A phenylalanine on one of the target's strands offers its ring to a 64-residue helical minibinder, in a stretch of sheet that mixes hydrophobic side chains with serines and threonine. The target is a putative nickel-responsive regulator from Halobacteria, possibly just one domain of it.

Target sequence: MGVVSISMPDELEERIDTFADEHGYTGRSEVVREAVRNLMGEFEDKRLEDRELMAVVTVLFDYETTTVEEKMMHLRHDHESIVASNFHSHVGDRYCMELFVLEGQLEDISAFVGKVRATKDTLSVDYSVLPVDDINMFT

Starting binder: DKSAIELAYAFIKSINDSLAREALIQLAYAFEKSGANPKKFPKIARFVIKQVKRLMRRIKRRKR

Here is the predicted structure of the unmutated complex.
């Protein structure tokens, strides 16, 4: 069993502790381990390997953080082979949403999503992945 | 065959959330511009609606 130190914003650290208390986890480490397993499992599903996939990725950020929007533009350019569509929308008075529609292989989609999730100052990142060579598999 | 715009309009009739409606319209225009197959639109639209609703609930919780 290894011990790892991880740097994170103080606000996120406090939220993890609150979440652990409210949902019956023994502590921060248990929450983190479960979250990591869930994230990795989403991209290690053998039913999705070697298949043509489609993904929808939404990124929420504060409209004042223009660096997020600039980063999204660069990621779209660098991954243009899988970005089928994207658009930007305002949400209420102070939020922006960037939405990406991706089409490609799991490996490429995973790389893109990972870079979006690594972007600083996003408020949330959500995504869904589904095979398009069998559109009835998940519905 | 219906276009992505026509499909988006049909979805919008049953949606109260203004952000979800706007997202569908913009998704449909993106489909038209990119030449994406409109038969894929309904499935993607349902995912977009679901994600937008979750996002809006999350935003409301942050304001408390």
């Amino acid at each position: 069993m290894g011990v790892v130190s991880i740097s994170m914003p103080d606000e996120l650290e406090e939220r993890i502790d609150t979440f652990a208390d409210e949902h019956g986890y023994t502590g921060r480490s248990e929450v983190v381990r479960e979250a990591v397993r869930n994230l990795m499992g989403e991209f290690e599903d053998k039913r999705l390997e070697d298949r043509e996939l489609m993904a929808v990725v939404t990124v929420l950020f504060d409209y004042e953080t223009t660096t997020v929007e600039e980063k999204m533009m660069h990621l779209r350019h660098d991954h243009e082979s899988i970005v089928a569509s994207n658009f930007h929308s305002h949400v209420g008075d102070r939020y922006c949403m960037e939405l990406f529609v991706l089409e490609g292989q799991l490996e490429d989609i995973s790389a893109f999503v990972g870079k979006v999730r690594a972007t600083k100052d996003t408020l949330s990142v959500d995504y869904s992945v589904l095979p398009v060579d069998d559109i009835n598999m998940f519905t | 065959d219906k276009s992505a715009i026509e499909l988006a309009y049909a979805f919008i009739k049953s949606i109260n959330d203004s952000l979800a409606r706007e997202a569908l319209i913009q998704l449909a225009y993106a489909f038209e511009k990119s030449g994406a197959n409109p038969k894929k639109f309904p499935k993607i639209a349902r995912f977009v609606i679901k994600q937008v609703k979750r996002l809006m609930r999350r935003i409301k919780r942050r304001k408390r």

All structures here are computed, and each mutation's effect is inferred from those predictions rather than measured. At the start, the binder's helix 2 covers that phenylalanine, target F87, while helix 3 runs across the sheet from target M54 to Y95. Each candidate is compared with the parent, meaning the best design so far.

Under Q26→W + Q51→I, predicted affinity goes down. In the parent, Q26 rests on target F87, and Q51, in helix 3, hydrogen-bonds to target T58 and S128. Isoleucine cannot make those bonds and tryptophan needs much more room, but the candidate has no reliable pose, so either could be responsible.

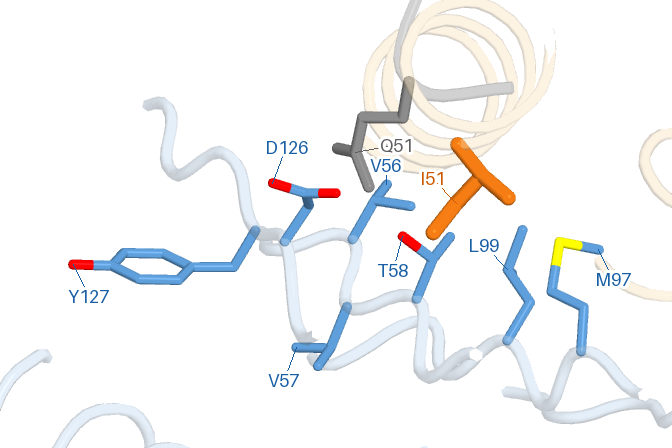
Q51→I laid onto the parent's pose near target T58, D126 and Y127, with the old side chain gray, the new one orange and target residues blue. These views use one predicted model apiece and draw its polar contacts as dashes; the text goes by what most predictions agree on, which may be fewer bonds.

Modelled affinity after K40→Y stands below the parent's. K40, early in helix 3, only grazes target V132, and with tyrosine the binder finds no convincing placement. So light a contact does not explain the loss, though a rigid ring may fit worse than a flexible, charged chain.

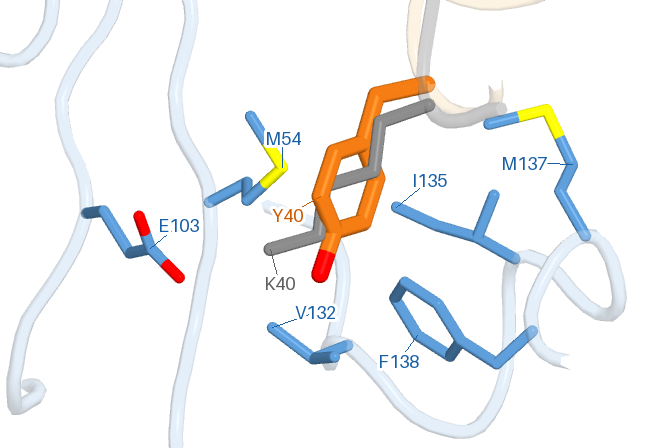
K40→Y with target M54, E103, V132 and I135.

For E22→M, predicted binding stays about the same. E22, in helix 2, just brushes target S89, whereas methionine lies against target V56, S128 and L130 in a different pose. The new contacts bring no net benefit, and the parent stays.

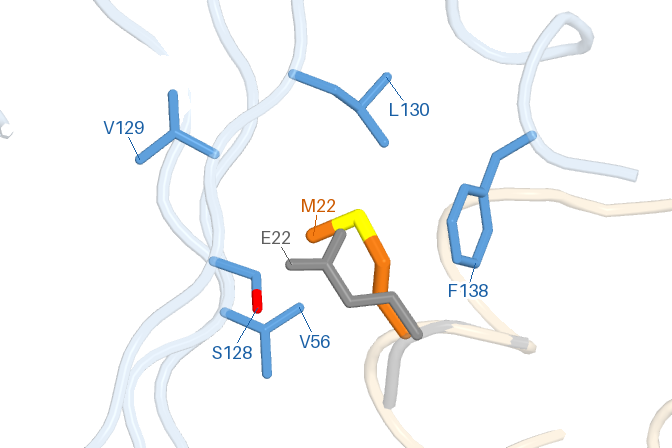
E22→M near target V56, S128 and L130, with the old binder laid onto the new pose.

The L27→M + R54→Q candidate is a weaker binder than the parent in the prediction. L27, in helix 2, lightly touches target V101, and the binder's R54, in helix 3, forms a salt bridge with target D126. Losing that charge is a plausible cost, but with both changed and no dependable pose, the cause stays open.

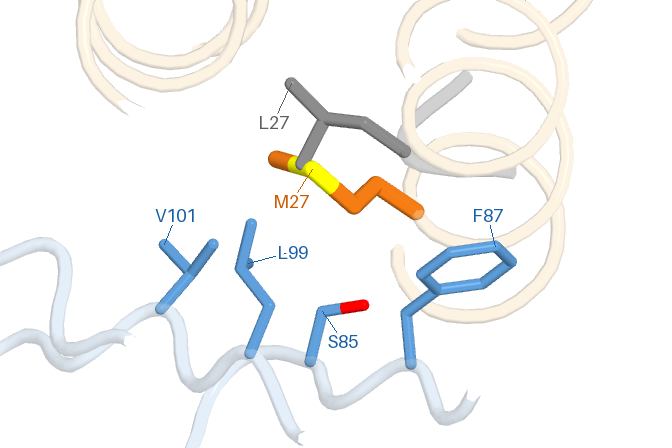
L27→M with target S85, F87, L99 and V101.

L27→W + V48→S gives a computed loss in affinity. The binder's V48, in helix 3, sits on target V56, so serine removes a hydrophobic contact while tryptophan adds bulk near target V101. Either could unseat the binder, whose position is again uncertain.

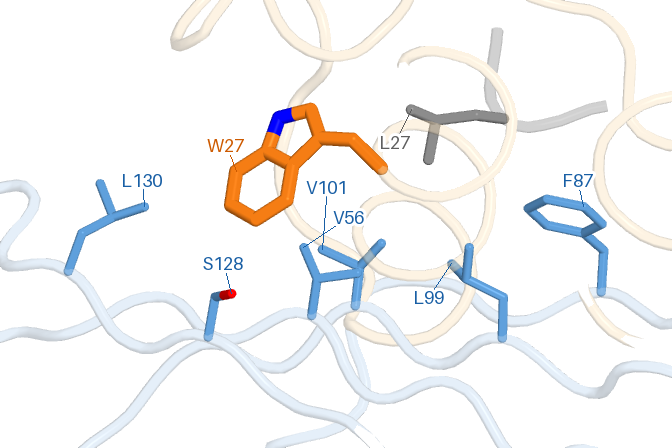
L27→W laid onto the parent's pose among target V56, F87, L99 and V101.

With S34→R + K63→E, the binder is expected to bind more tightly. Position 34, at the end of helix 2, only skims target A84 as either residue. K63, at the tip of helix 3, has no stable partner, while glutamate lies against target Y95. The binder's L19 also gains target F87, and Q51 bonds to the backbone of target D126. The two mutations cannot be credited separately, and both pass into the new parent.

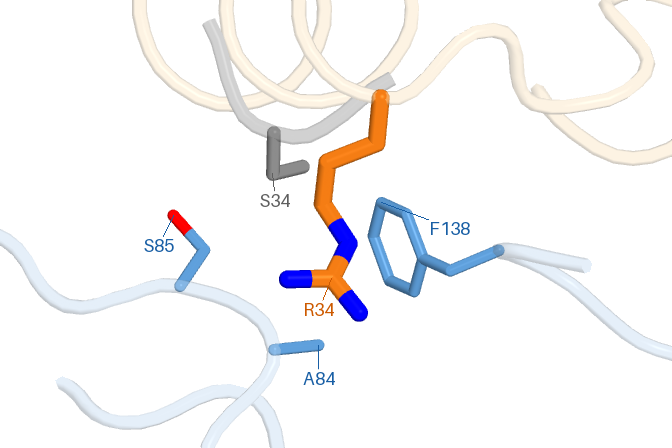
S34→R beside target A84 and S85.

Under L55→P, predicted affinity drops. The binder's L55, within helix 3, touches target L60, V91 and M97, and proline keeps only M97. Contacts from K43, Q51 and R62 disappear too. Proline lacks the backbone NH that a helix needs, so a disturbed helix is the likely reason.

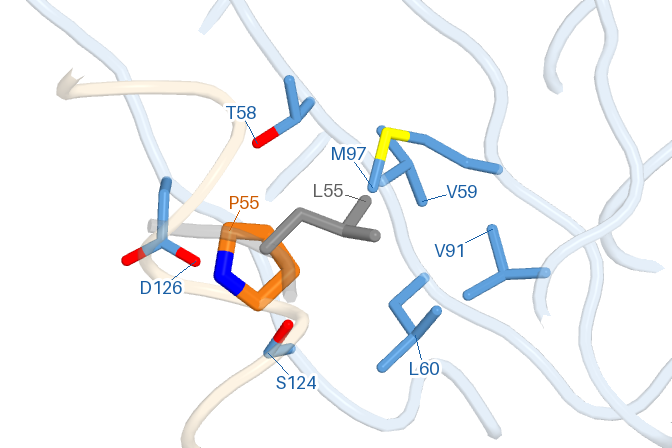
L55→P with target T58, L60, V91 and M97.

Computed affinity after L55→Q is about level with the parent's. Glutamine also gives up target L60 and V91 and keeps M97, but adds hydrogen bonds to target T58 and S124. Elsewhere, the binder's R54 and R58 gain polar contacts while Q51 loses one. The trade appears to even out, and leucine stays.

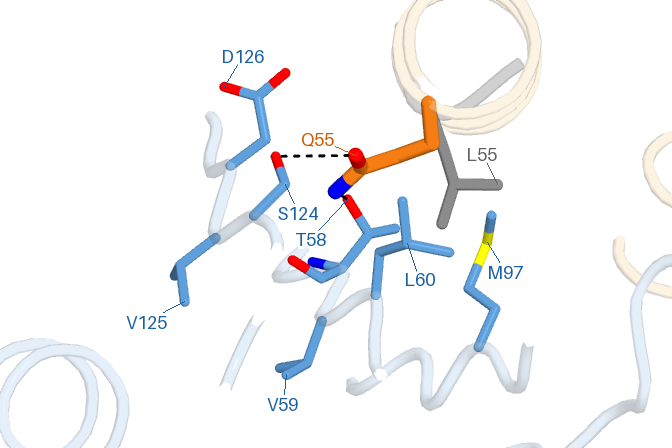
L55→Q with target T58, M97 and S124.

For L55→V, binding probably improves, going by the prediction. Valine trades target L60 and V91 for T58 and retains M97, which the binder's V52 now reaches as well, although Q51 loses its bond to target S128. A shorter hydrophobic side chain may let the helix settle against M97. V55 is carried forward.

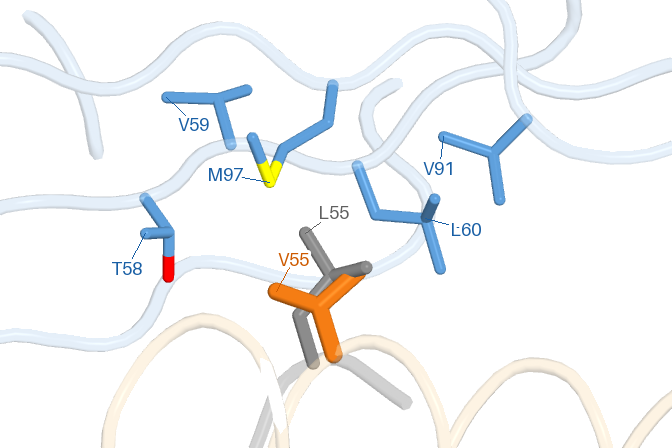
L55→V with target T58, L60, V91 and M97.

The E22→F + Q51→N candidate is predicted to be a far weaker binder than the parent. Position 22 lies on target F87 both before and after. Q51 bonds to the backbone of target V56, whereas the shorter asparagine bonds to target S128 instead. Lost reach is a reasonable suspect, but the new phenylalanine cannot be cleared.

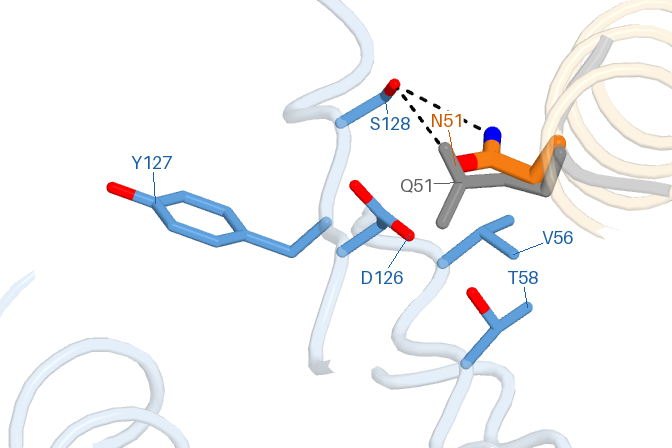
Q51→N near target V56, T58 and S128, with the old binder laid onto the new pose.

E63→L brings a large loss in modelled affinity. Glutamate lies against target Y95, but leucine hardly reaches it, and the binder's V52 loses target M97. Hydrophobicity alone evidently does not secure this contact. Glutamate may also steady the helix tip by pairing with the binder's nearby basic residues.

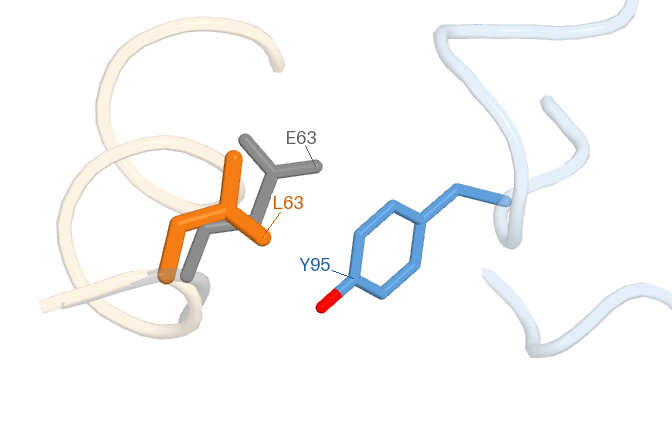
E63→L beside target Y95.

Once A30→D is in place, the binder is predicted to bind much more tightly. Alanine, in helix 2, simply touches target S85, while aspartate keeps that contact and adds a hydrogen bond. A short carboxylate is a natural partner for a serine hydroxyl. The binder's K40 also gains a salt bridge with target E52 and contact with target M54, and Q51 bonds to target T58, suggesting better seating overall. D30 joins the parent.

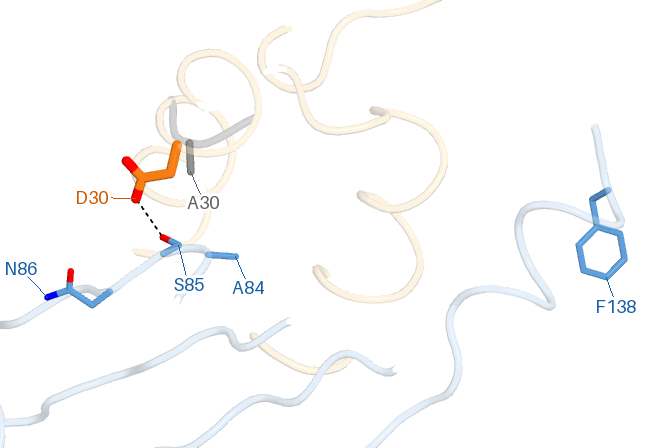
A30→D with target A84, S85 and N86.

Under K43→M, computed affinity holds roughly steady. K43, in helix 3, is only just in contact with target L130, while methionine nestles against target L130 and I135. The binder's R34 swaps a backbone bond to target V83 for a salt bridge with target E103. The extra hydrophobic contact earns nothing clear, so lysine remains.

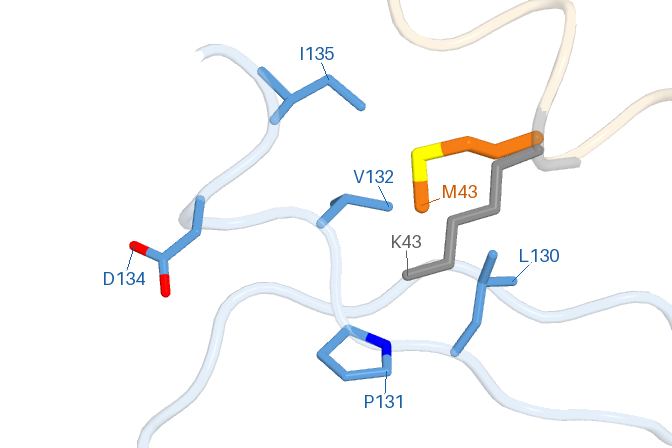
K43→M with target L130, D134 and I135.

Predicted affinity after F47→H + I59→V stands above the parent's. Both lie in helix 3. Histidine keeps phenylalanine's contact with target L130 and turns the one with target S128 into a hydrogen bond, while valine touches target L60, V91 and Y95 just as isoleucine does. K43 gains a salt bridge with target D134, and E63 bonds to the backbone of target D93, though Q51 loses its bonds to target T58 and S128. A polar ring plausibly suits the serine, but neither mutation is tested alone. Both are kept.

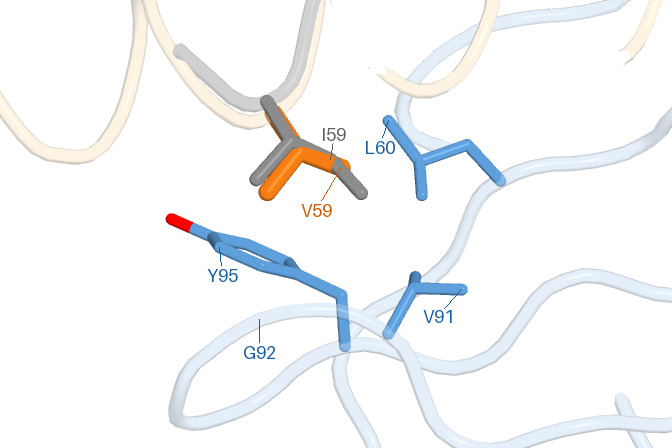
I59→V with target L60, V91 and Y95.

For D30→Y, modelled binding deteriorates sharply. Tyrosine abandons target S85 for target M54, A84, V101 and I135, and hydrogen-bonds to target E103. The pose shifts, and despite some new contacts elsewhere, the binder's L27, F31 and R34 lose their holds on target V101, M54 and V83. The large ring seems to win its contacts by displacing the rest of helix 2.

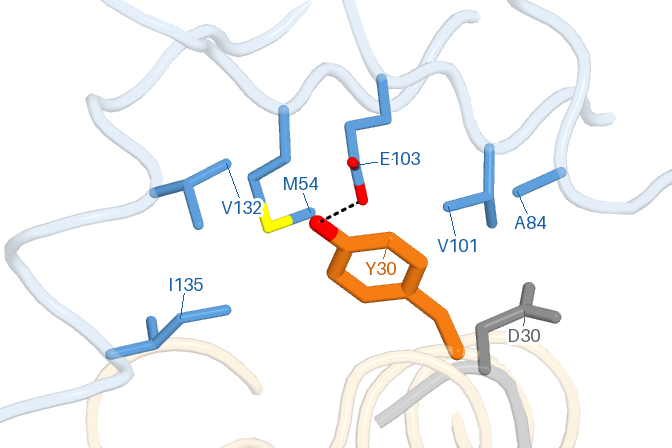
D30→Y among target M54, A84, V101 and E103, with the old binder laid onto the new pose.

The L27→N + K39→Y candidate is expected to bind far more weakly than the parent. L27 rests on target V101, and K39, at the start of helix 3, grazes target I135 and T139. Neither replacement keeps a stable contact, and the binder's R34 and K40 lose contacts too. Asparagine is a poor chemical match for valine, though the tyrosine may share the blame.

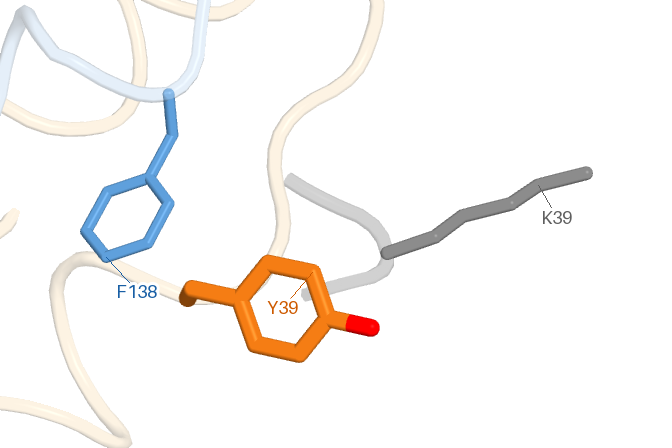
K39→Y near target F138, with the old binder laid onto the new pose.

The best design overall is therefore A30→D + S34→R + F47→H + L55→V + I59→V + K63→E. Its predicted binding is far better than the start's, and its modelled interface is confident.

Final binder: DKSAIELAYAFIKSINDSLAREALIQLAYDFEKRGANPKKFPKIARHVIKQVKRVMRRVKRRER

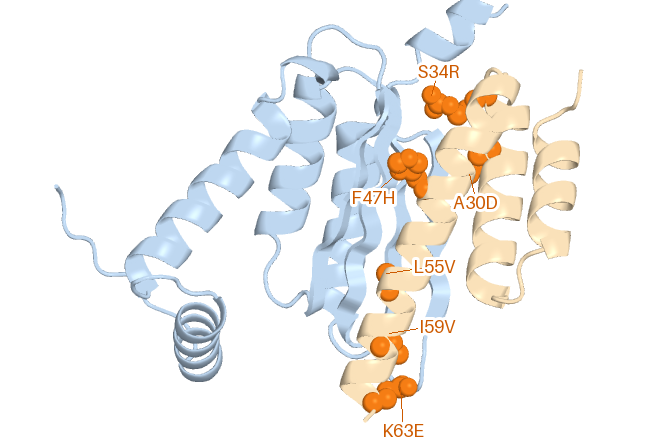
The whole final complex, with the target pale blue, the binder pale orange and the side chains that differ from the start as orange spheres.

The predictions favor a binder that covers this sheet with moderately sized hydrophobic side chains. L19 and A23 lie on target F87, while L27, I44 and V48 cover the patch formed by target M54, V56 and V101. Valines at binder positions 52, 55 and 59 follow the surface from target M97 to Y95, with the choice at 55 tested on its own.

Among the polar positions, the clearest preferences are aspartate at binder position 30, facing target S85, and glutamate over leucine at 63, beside target Y95. Q51 reaching the target's backbone and H47 bonding to target S128 also look useful, though neither is isolated. The binder's K40, K43 and R58 meet target E103, D134 and D126 with complementary charge.

The predictions disfavor tyrosine at binder positions 30 and 40 and proline at 55. Replacing L27 or Q51 also looks risky, although that evidence comes only from paired mutations. Extra contacts are not enough by themselves: methionine at 22 or 43 adds them with no predicted gain.